Target: dynein light chain from Chelicerata, possibly a single domain of it.

Target sequence: MLHFMFSAFRHKQHSTADHRRYSLTATSTLTEEDVIRNELKIQAAEMPHHMQKFAIKSASQACHIFTTEKHIAESIKQDFDSAFKPTWHCIVGRNWGSCVTHSKHCYIRLLFKDLTILLYKSSSYRIH

Starting nanobody, numbered sequentially along the chain: EVQLVESGGGLVQAGGSLRLSCVASGITVRTSGMAWYRQPPGNERDWVATIYRDWIDYADSVKGRFTVSRDNAKNTLYLQMNSLEPEDTATYYCWDYQSEIWGQGTLVTVSS

This is the structural model for those sequences.
């Protein structure tokens, strides 16, 4: 559903002057990410802002492309492993709690409708 | 082994332009997540921009003035810096997310 709207909306913006204004979120146009953010909420984050923006983009695309929580989680994890360095973990579902130990600045929890998306990079532990 | 070599820094007057280069070996710039950072004198390194495939993002302080690009044939990442301000004075570093390797840095000094 939203994929069609975002594709058409984005194409339209790129073919004309800035859609609304130079983005207050640090882009030169109102991007697909800005529009998608209205459906995604950040519940918690310990992550650089530019990586949070990428997480929102990745999660929104995954939620509109895939129908199962597993495929959504796999898609987001693969995007982060490719962009920033393995190893990321992603959990997608409804009505669960979580408690994880994560690497510094490598944690975000998103809400898309009733789906909670947890994305984090695990801490490494060295054994002497 | 990954190596990143920055160049193109120098002294420039406010309002001027510079283009920085980061020549990479051991990674493929076309498909790698990479970034530019800068360290102003006496300060911590600040994020400037990140590129991954067709996704690019900029720090608010440089948006509209700085442009990241690459030349895949030369395996080189660029930072085009326009409308330079004295606050842009810093050592600029290239960063590779996968290897977590920094380049040696290139100094940019913007005089008023």
């Amino acid at each position: 559903m939203l994929h069609f709207m975002f594709s058409a909306f984005r194409h339209k913006q790129h073919s004309t002057a800035d859609h609304r204004r130079y983005s207050l979120t640090a882009t030169s146009t109102l991007t697909e990410e800005d529009v998608i953010r209205n459906e995604l909420k950040i519940q918690a984050a310990e992550m650089p802002h530019h990586m949070q923006k990428f997480a929102i983009k990745s999660a929104s695309q995954a939620c509109h492309i895939f129908t199962t929580e597993k495929h959504i989680a796999e898609s987001i994890k693969q995007d982060f492993d490719s962009a920033f360095k393995p190893t990321w973990h992603c959990i997608v579902g409804r009505n669960w709690g979580s408690c994880v130990t994560h690497s510094k600045h490598c944690y975000i929890r998103l809400l898309f409708k009733d789906l909670t998306i947890l994305l984090y990079k695990s801490s490494s532990y060295r054994i002497h | 082994e990954v190596q990143l070599v920055e160049s193109g820094g120098g002294l420039v007057q406010a309002g001027g332009s510079l283009r920085l280069s980061c020549v990479a070996s051991g990674i493929t710039v076309r498909t790698s997540g990479m970034a530019w950072y800068r360290q102003p004198p006496g300060n911590e390194r600040d994020w400037v921009a990140t590129i991954y495939r067709d996704w690019i993002d900029y720090a608010d302080s440089v948006k509209g003035r700085f442009t990241v690009s690459r030349d895949n044939a030369k395996n080189t990442l660029y930072l085009q810096m326009n409308s330079l301000e004295p606050e842009d004075t810093a050592t600029y570093y290239c960063w590779d997310y996968q290897s977590e390797i920094w380049g040696q840095g290139t100094l940019v000094t913007v005089s008023s």

All structures and binding effects here come from computation rather than measurement.

## Design 1: Y52Q+D57Q

In the nanobody's CDR2, Y52 rests against target F54, S82 and A83, while D57 touches target H50 and K53, forming a salt bridge with the lysine. The pair is predicted to diminish binding sharply. No reliable pose emerges, plausibly because an aromatic surface and a charge pairing disappear together.

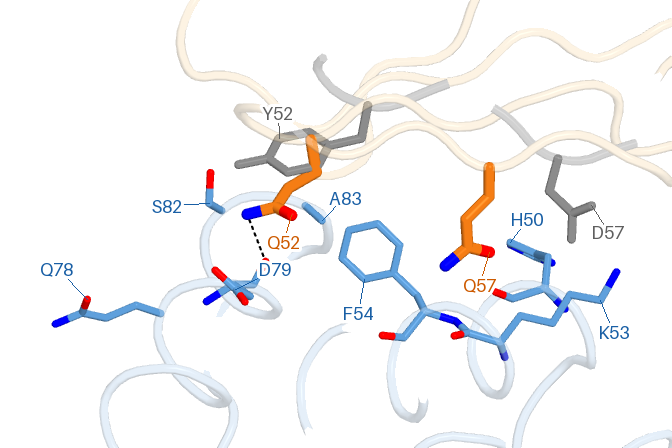
Y52Q+D57Q near target H50, K53, F54 and A83, with old side chains gray, new ones orange and target residues blue. These views use one predicted model apiece and draw its polar contacts as dashes; the text goes by what most predictions agree on, which may be fewer bonds.

## Design 2: D57E+Y97M

D57 pairs with target K53, and Y97 in CDR3 hydrogen-bonds to target H50 and lies against F84. A large drop in binding is predicted, with no dependable pose. Glutamate keeps the charge, so the lost aromatic ring is the likelier cause.

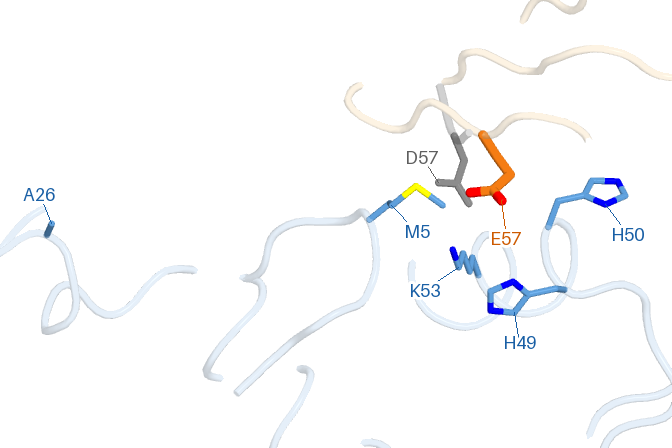
D57E beside target H50 and K53.

## Design 3: Y58F+Y97M

Y58 in CDR2 has no lasting target contact, whereas Y97 meets target H50 and F84. These substitutions are predicted to diminish binding greatly, leaving the placement uncertain. Y97M is common to this design and the last, suggesting that flexible methionine replaces the ring poorly.

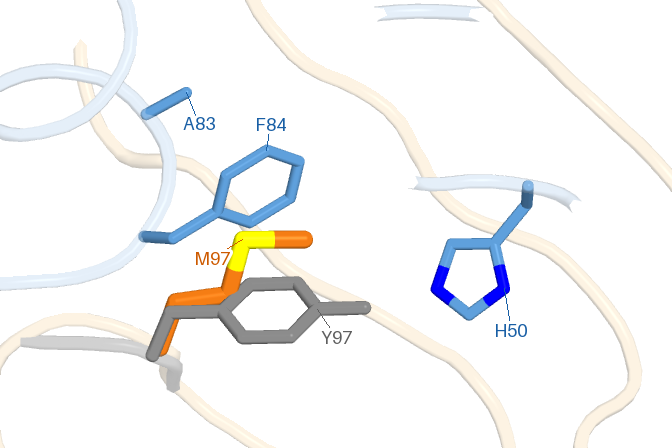
Y97M, laid onto the starting pose, near target H50 and F84.

## Design 4: T50S+D57Q

T50 in CDR2 touches and hydrogen-bonds to target H50, and D57 bridges to target K53. Predicted binding falls steeply, and the complex is poorly defined. Serine lacks threonine's methyl group and glutamine lacks a charge; either loss could matter.

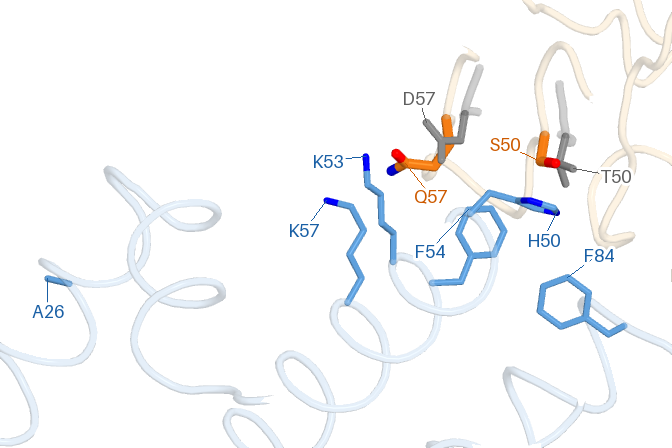
T50S+D57Q near target H50, K53 and F54.

## Design 5: G33L+D57R

G33 in CDR1 only grazes target A83, while D57 offsets the charge of target K53. The combination is predicted to diminish binding severely. No credible pose results: arginine may repel K53, and leucine may crowd the space glycine left.

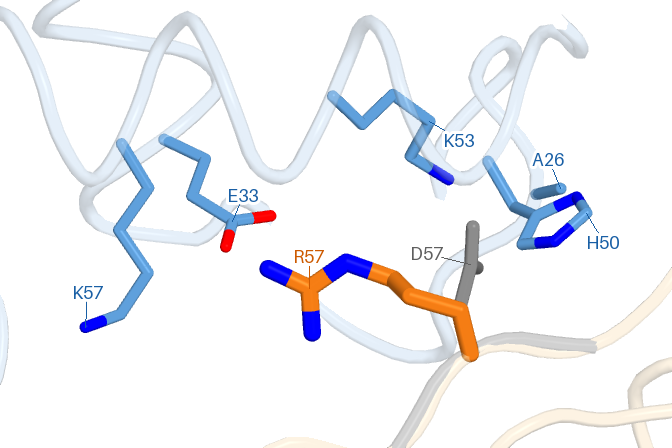
D57R, laid onto the starting pose, near target K53 and K57.

## Design 6: W55R+E100A

W55 in CDR2 covers target H50, F54 and K57, and E100 in CDR3 forms a salt bridge with target K85. Binding is predicted to diminish greatly, with no settled pose. Both substitutions make the nanobody more positive opposite lysines, and one also removes a broad ring.

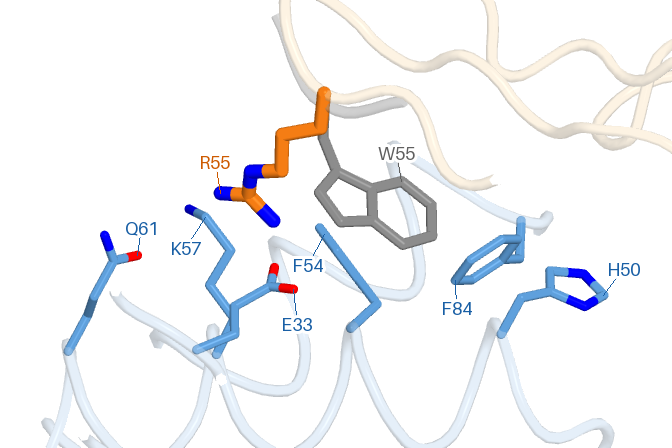
W55R, laid onto the starting pose, near target H50, F54 and K57.

## Design 7: Y52L+W55Y

Y52 and W55 both lean on target F54, with Y52 also reaching S82 and A83, and W55 reaching H50 and K57. The prediction is a major loss of binding. The pose is unresolved, perhaps because the smaller side chains cover F54 less fully.

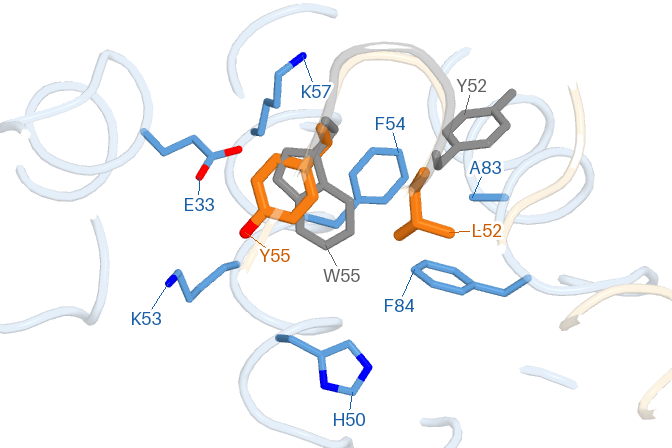
Y52L+W55Y, laid onto the starting pose, near target F54, K57 and A83.

## Design 8: Y52F+Y58I

Y52 contacts target F54, S82 and A83, while Y58 makes no consistent contact. This pair is predicted to boost binding and becomes the current lead. The pose shifts, but F52 keeps the same partners and I58 still has none. The tyrosine hydroxyl at 52 seems dispensable, though the contacts do not explain the gain or show which substitution supplies it.

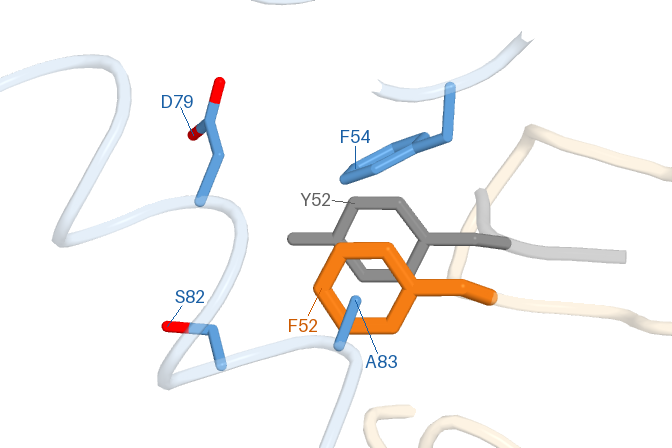
Y52F beside target F54, S82 and A83.

## Design 9: Y97F+Q98I

In the current lead, Y97 meets target H50 and F84, and its CDR3 neighbor Q98 hydrogen-bonds to the backbone of target D81, S82 and F84. Replacing both is predicted to diminish binding drastically. No trustworthy pose remains, possibly because neither new side chain can form hydrogen bonds.

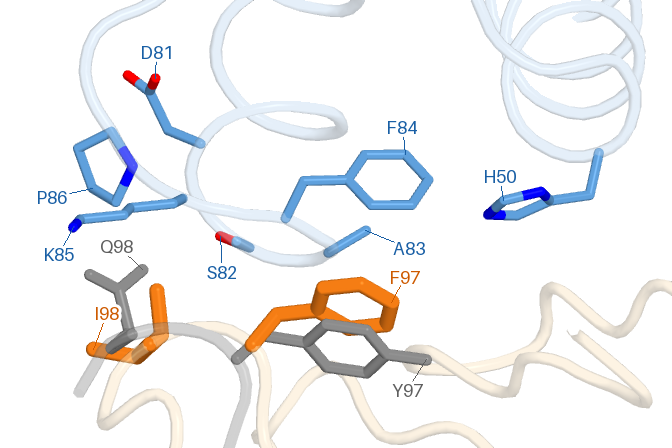
Y97F+Q98I near target H50, D81, S82 and F84.

## Design 10: T50S

T50 now just brushes target H50. Even alone, this small substitution is predicted to diminish binding greatly, and the pose becomes uncertain. So light a contact does not explain the result; the methyl group may help support the nanobody's binding face.

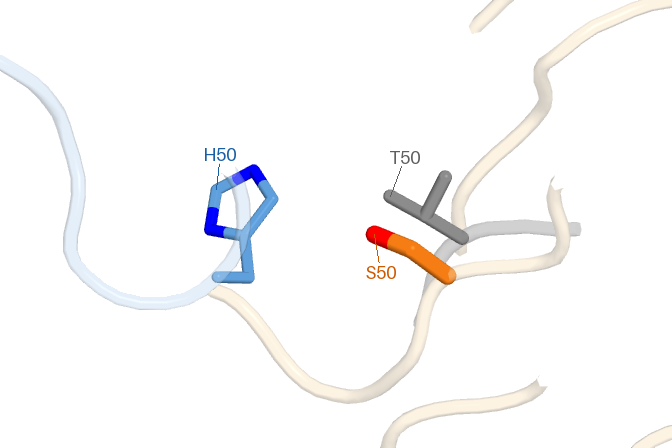
T50S beside target H50.

## Design 11: F52A+Y97W

F52 sits against target F54, S82 and A83, and Y97 against target H50 and F84. Predicted binding drops heavily, without a convincing pose. Alanine probably leaves a gap, and tryptophan may be too bulky for its site.

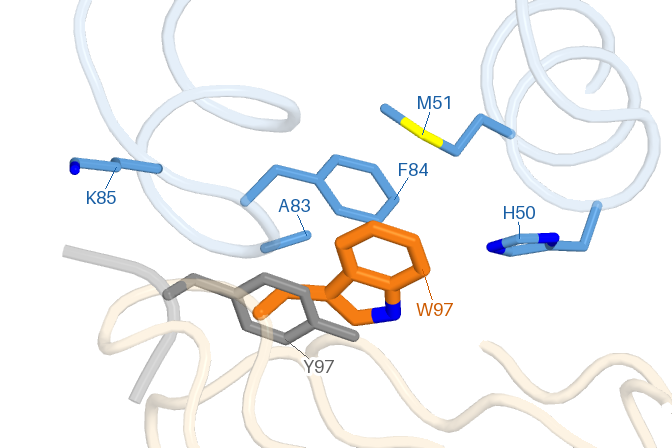
Y97W near target H50, A83 and F84.

## Design 12: T50N+W55V

T50 has slight contact with target H50, while W55 lies along target F54 and K57. Together the substitutions are predicted to diminish binding sharply. The model finds no firm placement. Valine likely cannot span tryptophan's surface, though asparagine may also contribute.

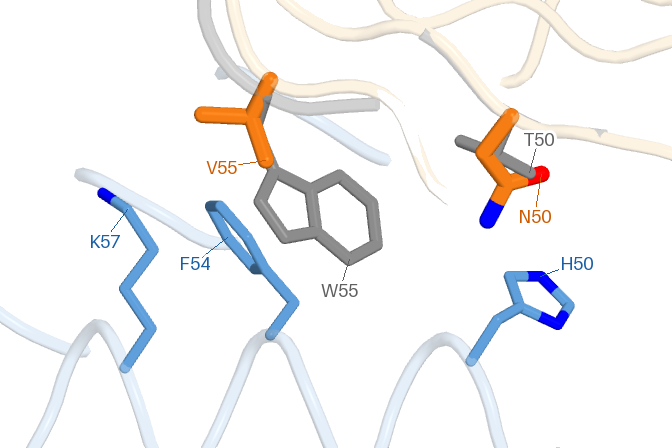
T50N+W55V, laid onto the current lead's pose, near target H50, F54 and K57.

## Design 13: D57E+Y97F

D57 makes its salt bridge to target K53, and Y97 hydrogen-bonds to target H50 while touching F84. The pair is predicted to leave binding about unchanged, so the current lead stands.

In a shifted pose, E57 bridges to both target K53 and K57 and touches H50 and F54. F97 retains target F84 but loses the hydrogen bond. Nanobody T50 gains a hydrogen bond to target H50 and contact with F54, G33 gains a backbone hydrogen bond to target A83, and Q98 loses its bond to target F84. Gains and losses may cancel. The result also points to methionine as the problem in design 2, although the parent differs.

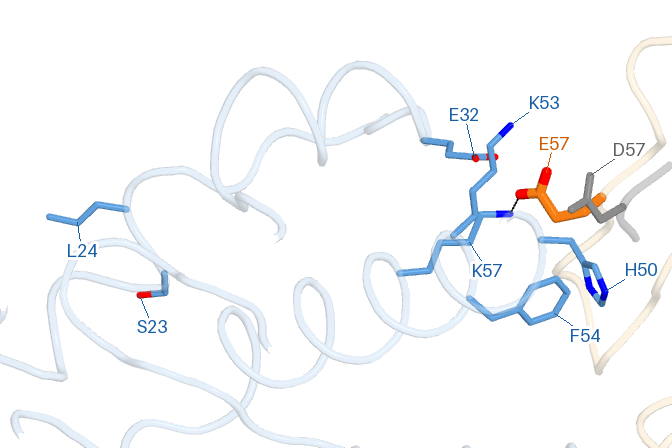
D57E near target H50, K53, F54 and K57.

## Design 14: F52L+Y97F

F52 contacts target F54, S82 and A83, and Y97 contacts target H50 and F84. Here binding is predicted to diminish greatly, with no clear pose. Leucine may lack the flat surface position 52 needs, or F97 may be tolerated only alongside E57.

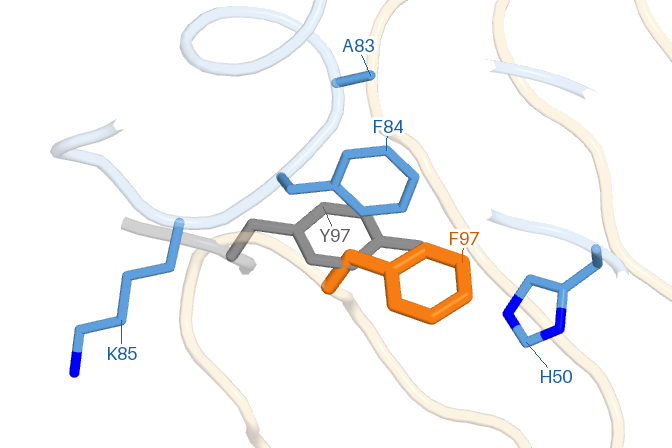
Y97F near target H50 and F84.

## Design 15: Y97K+Q98L

Y97 lies against target F84 and bonds to H50, while Q98 grips the target backbone at D81, S82 and F84. A steep decline in binding is predicted. The pose is undetermined, plausibly because lysine replaces a ring with a charge near target K85 and leucine cannot make glutamine's hydrogen bonds.

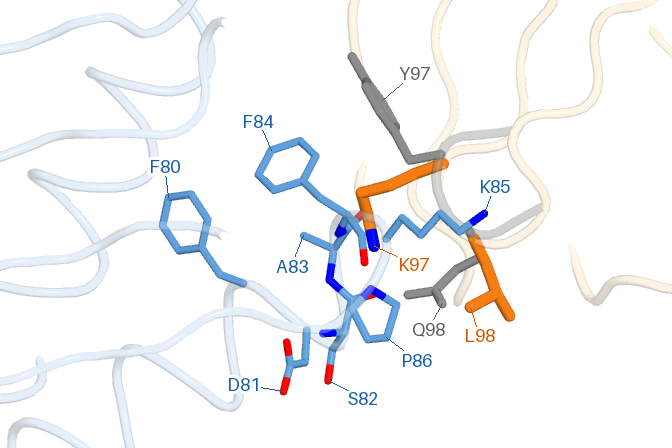
Y97K+Q98L, laid onto the current lead's pose, near target D81, S82, F84 and K85.

## Design 16: G33S

G33 makes only glancing contact with target S82 and A83. Serine is predicted to boost binding, and this design becomes the current lead. S33 nestles against target A83 and hydrogen-bonds to its backbone. As the pose shifts, Q98 trades its bond to target F84 for contact and a backbone hydrogen bond with K85. A small polar side chain likely fills unused space and anchors CDR1.

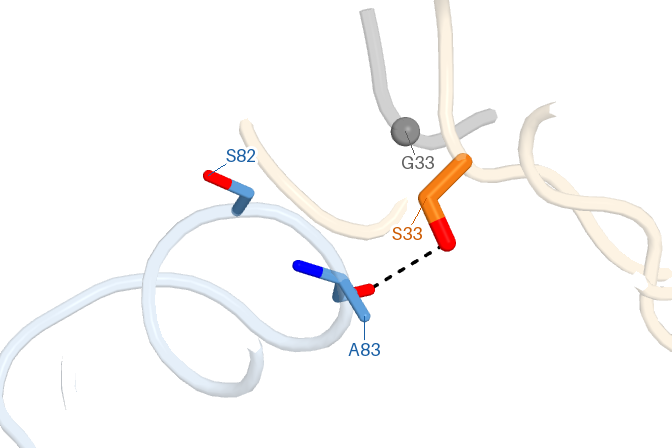
G33S beside target S82 and A83.

## Design 17: D57N+E100A

D57 touches target H50 and forms a salt bridge with K53, while E100 rests on target K85. Removing both acids is predicted to diminish binding severely, and no reliable pose is found. Asparagine nearly matches aspartate in shape, so lost charge is a likely cause, though E100A also removes a contact.

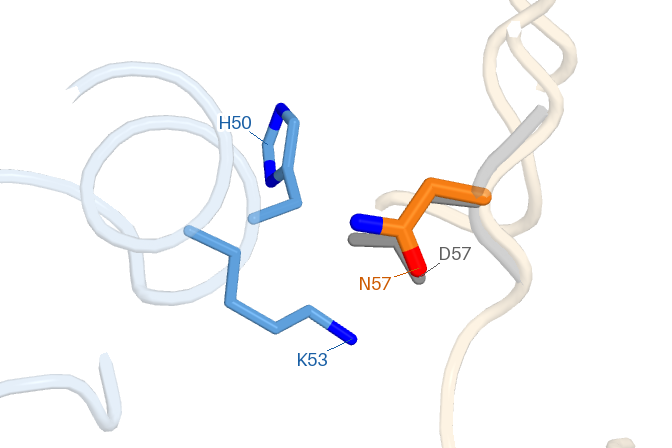
D57N, laid onto the current lead's pose, near target H50 and K53.

## Design 18: T50H+W95N

T50 scarcely reaches target H50, and W95 in CDR3 has no persistent target contact. The pair is predicted to boost binding and becomes the current lead. The pose shifts: the nanobody's new H50 packs against target F84, N95 makes no steady contact, and Q98 loses its backbone bond to target K85. The histidine ring may add useful packing, but neither substitution is tested alone.

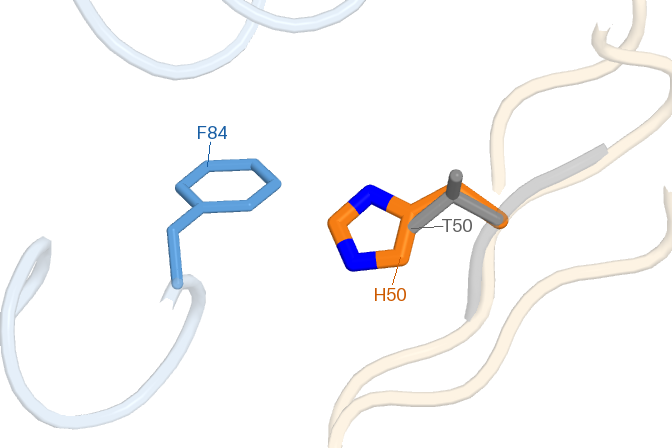
T50H beside target F84, with the previous nanobody laid onto the new pose.

## What the predictions favor

The best design carries G33S+T50H+Y52F+Y58I+W95N. It has a confidently modeled interface and is predicted to bind far better than the starting nanobody.

Final sequence: EVQLVESGGGLVQAGGSLRLSCVASGITVRTSSMAWYRQPPGNERDWVAHIFRDWIDIADSVKGRFTVSRDNAKNTLYLQMNSLEPEDTATYYCNDYQSEIWGQGTLVTVSS

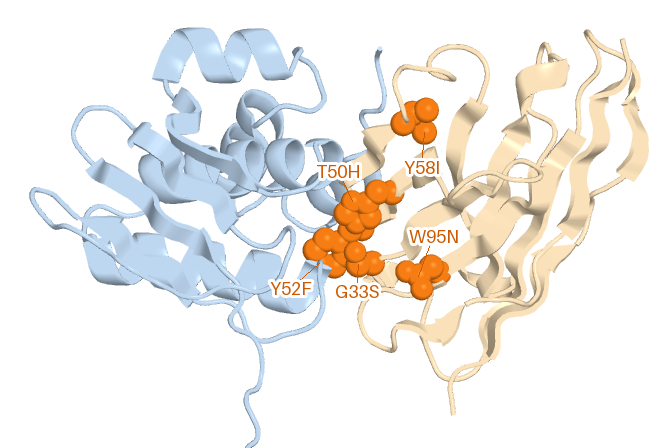
The final complex, with the target pale blue, the nanobody pale orange and side chains that differ from the start as orange spheres.

The predictions favor aromatic side chains over the target's helical surface and adjoining loop. Nanobody F52 and W55 cover target F54, nanobody H50 and Y97 meet target F84, and framework W47 rests on target H50. Phenylalanine at 97 is tolerated only in the design that also carries E57.

Acids suit the target's lysines: aspartate, or possibly glutamate, at nanobody position 57 for K53, and glutamate at 100 for K85. The exposed target backbone from D81 to A83 favors hydrogen-bonding partners, namely serine at 33 and glutamine at 98.

Substitutions to avoid are serine at 50, non-aromatic residues at 52 or 97, smaller side chains at 55, neutral or positive residues at 57, hydrophobic residues at 98 and alanine at 100. Apart from T50S, these are tested only in pairs, so their individual predicted costs remain uncertain.